# Side-chain choices in a minibinder for a glutaredoxin domain

How can a small helical protein cover a surface where charged groups lie close to exposed rings? Charges need partners or water, whereas rings favor nonpolar cover. This site on a eukaryotic glutaredoxin domain-containing protein poses that problem to an 85-residue minibinder. Every structure and binding effect described here is computed rather than measured.

Target sequence: MAMTKAKEIVSSNSVVVFRRGFDGVLLSKSYCPFCDKVKQLLSQLGATYKAVELDAESDGSEIQSALAQWTGIRTVPNVFIGGNHIGGCDMTTALHKEGKLVPLLTEAGAVANSST

Starting binder: SPNRPSGAEVKAAIRRADALMRKYKLNGPPSERTLRELYRMKRFLLRVRARANPELAFMVELEIAGLDEFIGAAKGVLERLRAAQ

Predicted structure:
């Protein structure tokens, strides 16, 4: 049940992306400072994303356990772009520093196309 | 077993930890009291994990990992505030 729900969350938002440009899913908790750091980064880049606040979900603990099994990421944040697993705060930040995050967001339609 | 917490009891413990962290995700800075309460919560979760079956213990372990990250962030903020004085 929780593994199916985790995959449905990711899959459903991928479909939305193809129609209206939403392409990122952030598995989060409302109090988490690293989640806030990822949210700030994505907002600074002009990206759209859906944050799923696991501490507000009735089955949030089961979803987090399923995500750990599925992705190997044991904590939040846990980031998916275009249905592809990216990782947590460190991986997302590293991709940005390497110049790889904006292209992934652009390919997924999460940011407006850059003229540069 | 009457010595093992149920799934509902484990989830309630996790919700208590989440609620404590929400309480301290405030506009105001953390204090020494903040850290003492967070460490008390960690000791509680460690006891819950020790009693739980493996699947439930894994869920608690994930919560402890998140609590450790939260404690580290709170300590960092407190250290910066003290250095600014």
């Amino acid at each position: 049940m929780a593994m199916t729900k985790a995959k449905e969350i990711v899959s459903s938002n991928s479909v939305v992306v193809f129609r209206r440009g939403f392409d990122g899913v952030l598995l989060s908790k409302s109090y988490c400072p690293f989640c806030d750091k990822v949210k700030q980064l994505l907002s600074q880049l002009g990206a759209t994303y859906k944050a799923v606040e696991l501490d507000a979900e009735s089955d949030g603990s089961e979803i987090q356990s399923a995500l750990a099994q599925w992705t190997g990421i044991r904590t939040v944040p846990n980031v998916f772009i275009g249905g592809n697993h990216i990782g947590g705060c460190d991986m997302t930040t590293a991709l940005h520093k390497e110049g790889k995050l904006v292209p992934l967001l652009t390919e997924a339609g999460a940011v407006a196309n850059s003229s540069t | 077993s009457p010595n093992r917490p149920s799934g509902a009891e484990v989830k309630a413990a996790i919700r208590r930890a989440d609620a404590l962290m929400r309480k301290y995700k405030l506009n105001g800075p953390p204090s020494e009291r903040t850290l003492r309460e967070l460490y008390r919560m960690k000791r509680f979760l460690l006891r819950v994990r020790a009693r739980a079956n493996p699947e439930l213990a894994f869920m608690v372990e994930l919560e402890i990992a998140g609590l450790d990250e939260f404690i580290g962030a709170a300590k960092g903020v407190l250290e910066r505030l003290r250095a600014a004085q």

Each step makes one mutation in the running best, which is initially the starting binder.

## Helix 3 and the start of helix 1

Problem: What does M59H, in binder helix 3, do to predicted binding?

Solution: It is greatly reduced. Met59 rests against target Ser61 and Glu62, while the histidine variant has no reliable placement. A rigid polar ring may fit less readily than a flexible chain. Methionine stays.

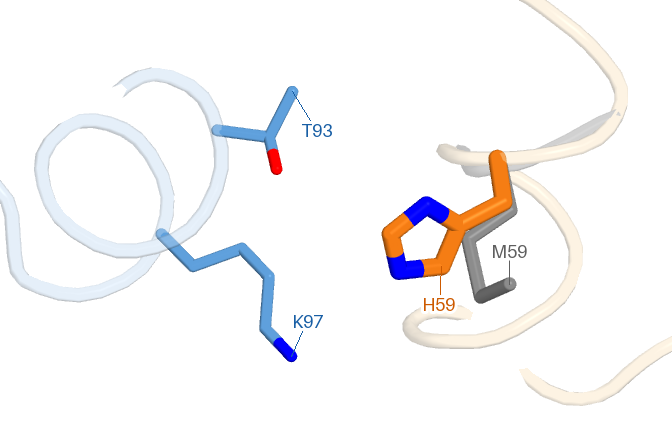
M59H near target Thr93 and Lys97, with the old binder laid onto the new pose, the old side chain gray, the new one orange and target residues blue. Here and below, any dashes link polar atoms that lie close in one sampled model; some don't hold up in repeat predictions, and the text doesn't count them.

Problem: How does M59N fare at the same position?

Solution: It comes out far behind in the prediction, again with an uncertain pose. Together, the two variants suggest that Met59 supplies useful nonpolar reach, and it is kept.

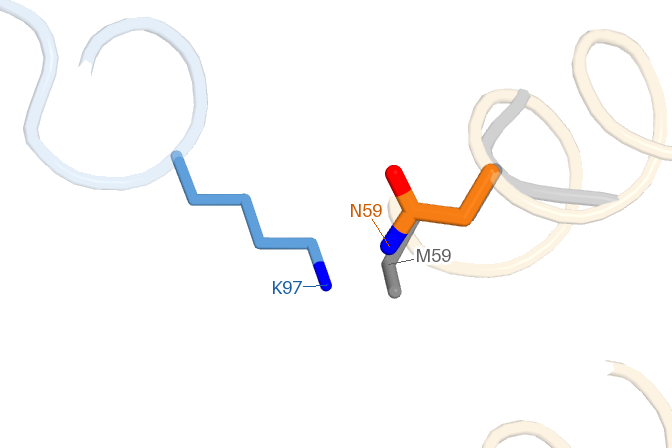
M59N near target Lys97, with the old binder overlaid on the new pose.

Problem: What follows from G7R, early in helix 1?

Solution: The variant is predicted to bind better. Gly7 has no steady target contact, whereas arginine forms a salt bridge with target Glu62, which probably explains the gain. G7R joins the running best.

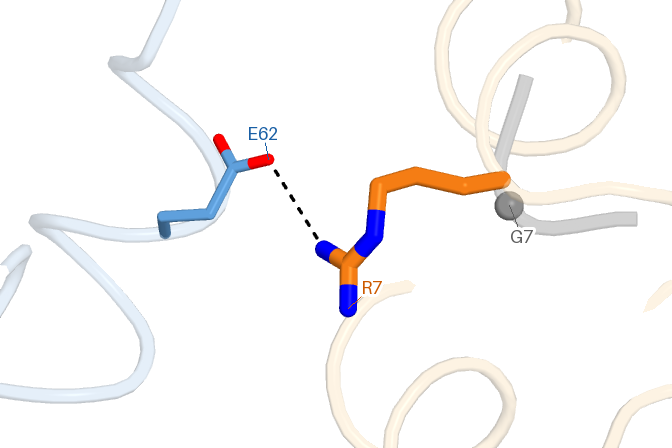
G7R with target Glu62.

Problem: How does E61W in helix 3 compare?

Solution: It is far inferior by the score. Glu61 pairs with target Arg74, and the tryptophan variant cannot be placed with confidence. Lost charge, added bulk or both may be responsible. Glutamate remains.

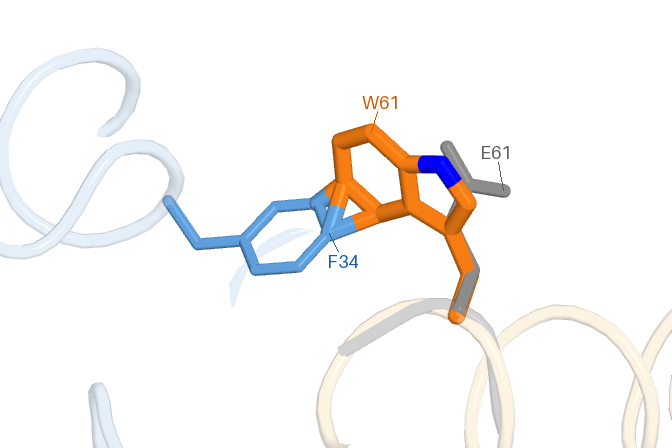
E61W near target Phe34, with the old binder overlaid on the new pose.

## A binder loop and the later turns of helix 3

Problem: What is the effect of P30R, in a binder loop?

Solution: Predicted binding falls sharply, so proline stays. Neither residue touches the target steadily, leaving the result unexplained by contacts. Proline may help hold the loop's shape.

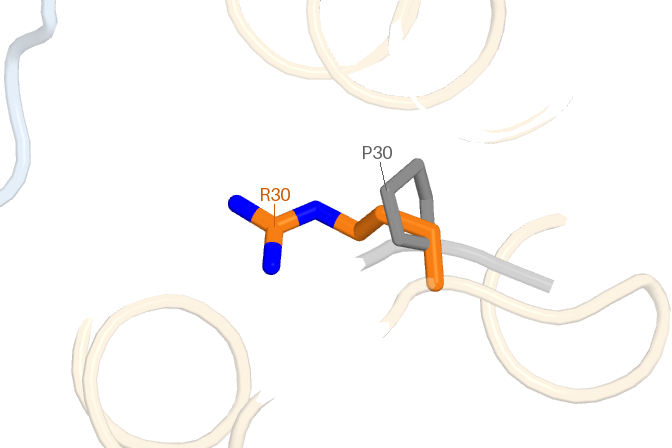
P30R, with no target residue close enough to be drawn.

Problem: E69R reverses a charge in helix 3. What happens?

Solution: The variant is predicted to bind much worse and is set aside. Glu69 lies against target Thr75. Arginine keeps that contact, reaches target Phe34, and hydrogen-bonds to Thr75 and the Val76 backbone. These additions do not explain the loss, though a positive charge near target Arg74 could be costly.

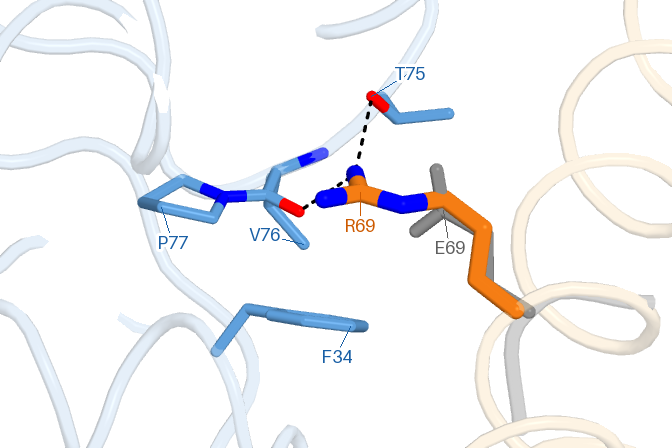
E69R with target Phe34, Thr75, Val76 and Pro77.

## Along the face of helix 1

Problem: Where does K11I, in helix 1, rank?

Solution: It comes out far behind in the prediction. Lys11 lies along target Glu62, forms a salt bridge with it and hydrogen-bonds to the backbone of target Ser58. Isoleucine's side chain can make neither polar interaction, a likely reason the pose becomes uncertain. Lysine is retained.

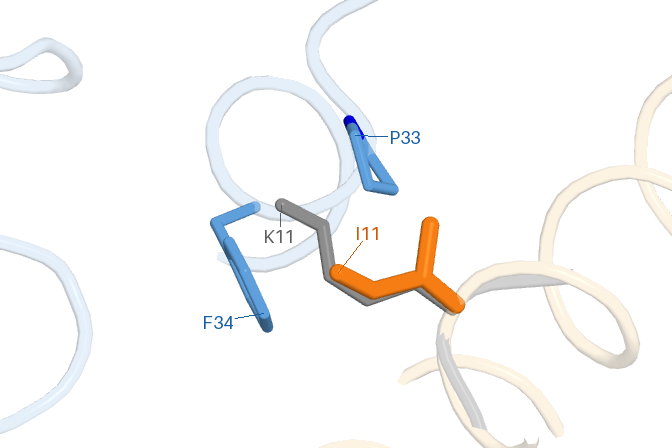
K11I near target Pro33 and Phe34, with the old binder overlaid on the new pose.

Problem: What does D18P do, further along this helix?

Solution: The binder is predicted to bind far more weakly, with no dependable pose. Asp18 pairs with target Lys29, hydrogen-bonds to target Tyr31 and sits against Tyr31 and Asp55. Proline removes the carboxylate and may also distort the helix. Aspartate stays.

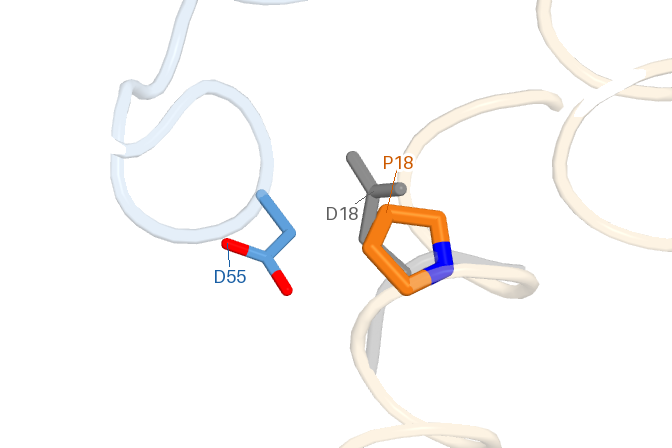
D18P near target Asp55, with the old binder overlaid on the new pose.

Problem: How does the design respond to K25S in helix 1?

Solution: Predicted binding is greatly reduced. Lys25 leans on target Tyr31 and forms a salt bridge with target Asp36, while the serine variant has no trustworthy placement. Serine presumably lacks the necessary reach and charge, and lysine remains.

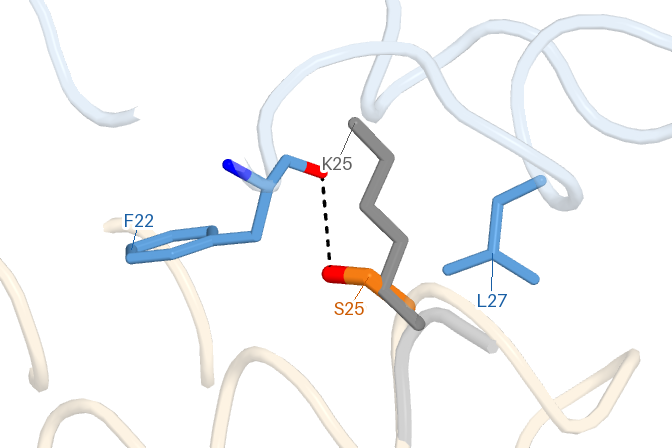
K25S near target Phe22 and Leu27, with the old binder overlaid on the new pose.

Problem: M21L exchanges nonpolar side chains in helix 1. What results?

Solution: The variant is far inferior by the score. Leucine touches target Tyr31, as methionine does, but the binder's pose shifts. The contacts alone give no explanation, although a branched chain may sit differently against the ring. Met21 is kept.

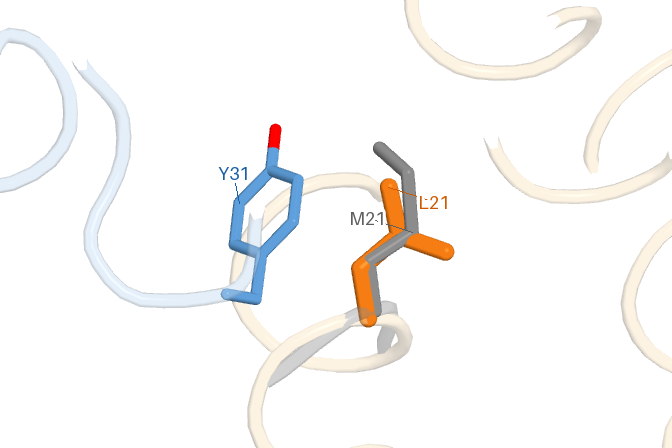
M21L with target Tyr31.

## Across helices 1 and 3

Problem: What comes of A73F in helix 3?

Solution: The design is predicted to bind more tightly. Ala73 only grazes target Pro33, whereas phenylalanine settles against it. Aromatic rings often pair well with proline, and the fuller cover probably helps. The running best now carries G7R and A73F.

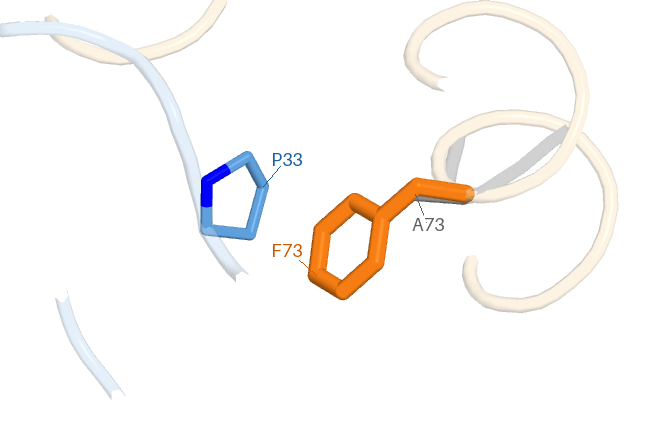
A73F with target Pro33.

Problem: How does R22N in helix 1 compare?

Solution: It is predicted to bind much worse. Arg22 flanks target Tyr31 and pairs with target Asp55, but with asparagine the pose is uncertain. A short, neutral amide probably cannot fill that combined role. Arginine stays.

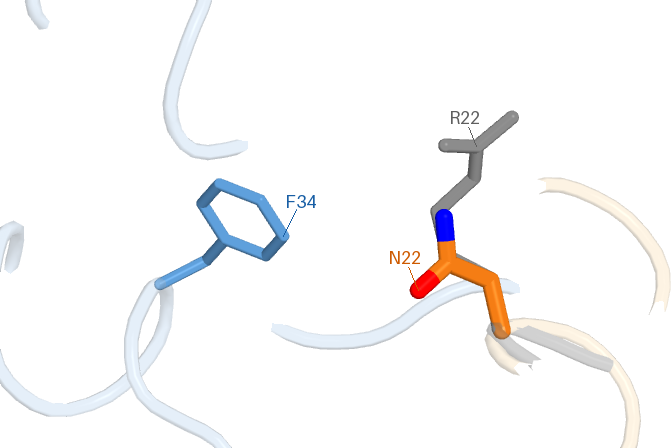
R22N near target Phe34, with the old binder overlaid on the new pose.

Problem: What is the effect of L62Y in helix 3?

Solution: The variant comes out far behind in the prediction and cannot be placed reliably. Leu62 nestles among target Gln64, Ser65, Ala68 and Arg74, where a larger, rigid tyrosine may not fit. Leucine remains.

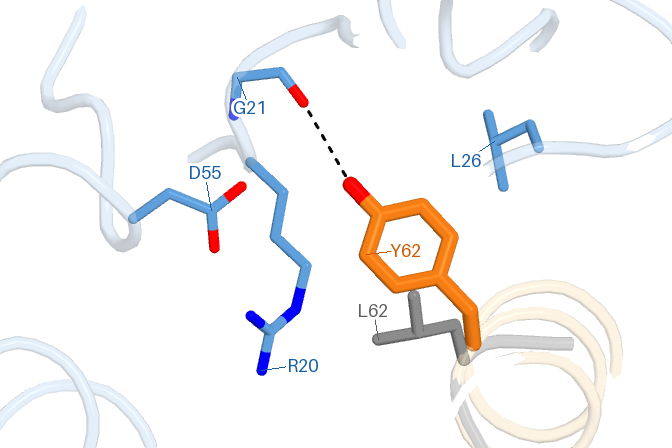
L62Y near target Arg20, Gly21, Leu26 and Asp55, with the old binder overlaid on the new pose.

Problem: How does D18W fare in helix 1?

Solution: Predicted binding is reduced, and Asp18 stays. Tryptophan still touches target Tyr31 and Asp55 but gives up the salt bridge to target Lys29 and the hydrogen bond to Tyr31. Elsewhere, binder Glu63 gains a hydrogen bond to Tyr31, and binder Glu69 loses its bond to target Thr75. Retained packing may explain why the cost is smaller than with proline.

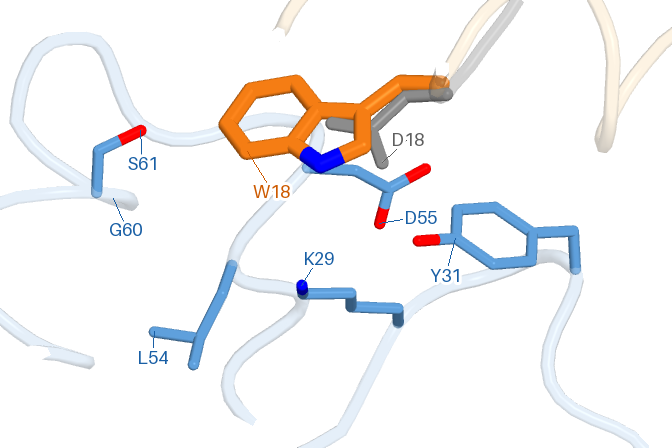
D18W with target residues including Lys29, Tyr31 and Asp55.

Problem: E69Q removes a charge in helix 3. What happens?

Solution: The variant is superior by the score, so E69Q joins the running best. In the preceding design, Glu69 touches target Thr75 and hydrogen-bonds to it. Glutamine keeps only the packing, so contacts do not explain the gain. Given the arginine result, a neutral group may be easier to shield from water here than either charge.

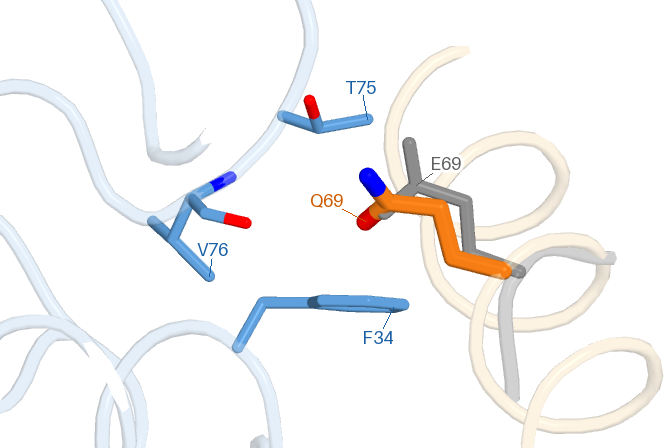
E69Q with target Phe34, Thr75 and Val76.

Problem: What follows from K25M in helix 1?

Solution: The binder is predicted to bind far more weakly, and lysine is kept. Methionine meets target Tyr31 and Pro33 but loses lysine's salt bridge to target Asp36 and its hydrogen bond to the target Ser30 backbone. Binder Lys11 also stops packing against target Glu62. Taken with K25S, this suggests that length cannot replace the charged tip.

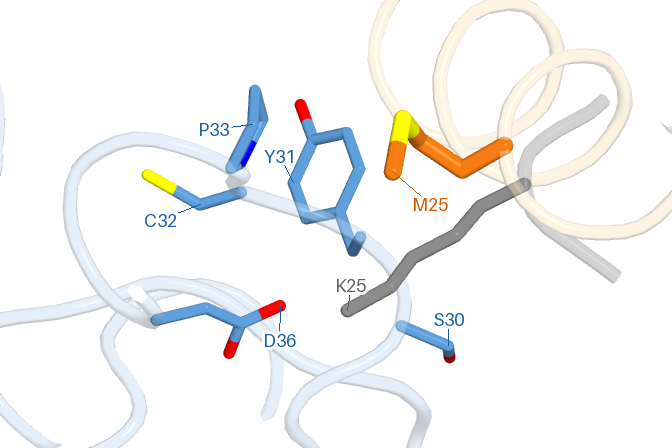
K25M with target Ser30, Tyr31, Cys32, Pro33 and Asp36.

## The whole interface

The best design overall combines G7R, E69Q and A73F. It is predicted to bind far better than the start, and its interface is modelled with confidence.

Final binder: SPNRPSRAEVKAAIRRADALMRKYKLNGPPSERTLRELYRMKRFLLRVRARANPELAFMVELEIAGLDQFIGFAKGVLERLRAAQ

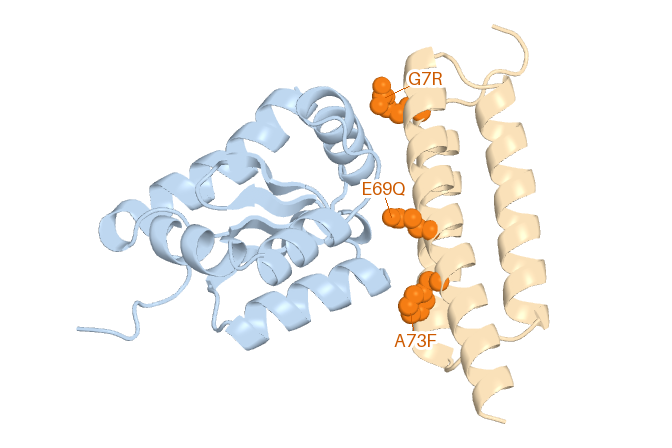
The final complex, with the target pale blue, the binder pale orange and the side chains changed by G7R, E69Q and A73F as orange spheres.

On binder helix 1, the predictions favor complementary charges: Arg7 and Lys11 for target Glu62, Asp18 for target Lys29, Arg22 for target Asp55, and Lys25 for target Asp36. Flexible Met21 joins its neighbors in covering target Tyr31.

On helix 3, they favor nonpolar Met59 and Leu62 against the target helix spanning Ser61 to Ala68, acidic Glu61 opposite target Arg74, neutral Gln69 beside target Thr75, and aromatic Phe73 over target Pro33. Binder Phe58, Glu63 and Phe70 also make modelled contacts, though no step tests them.

The predictions disfavor giving up salt bridges, placing polar residues at binder position 59, enlarging Leu62 to tyrosine, replacing Met21 with leucine, and putting arginine at position 30 or 69. Extra contacts alone do not ensure better predicted binding, since charge and shape also appear to need a close match to the site.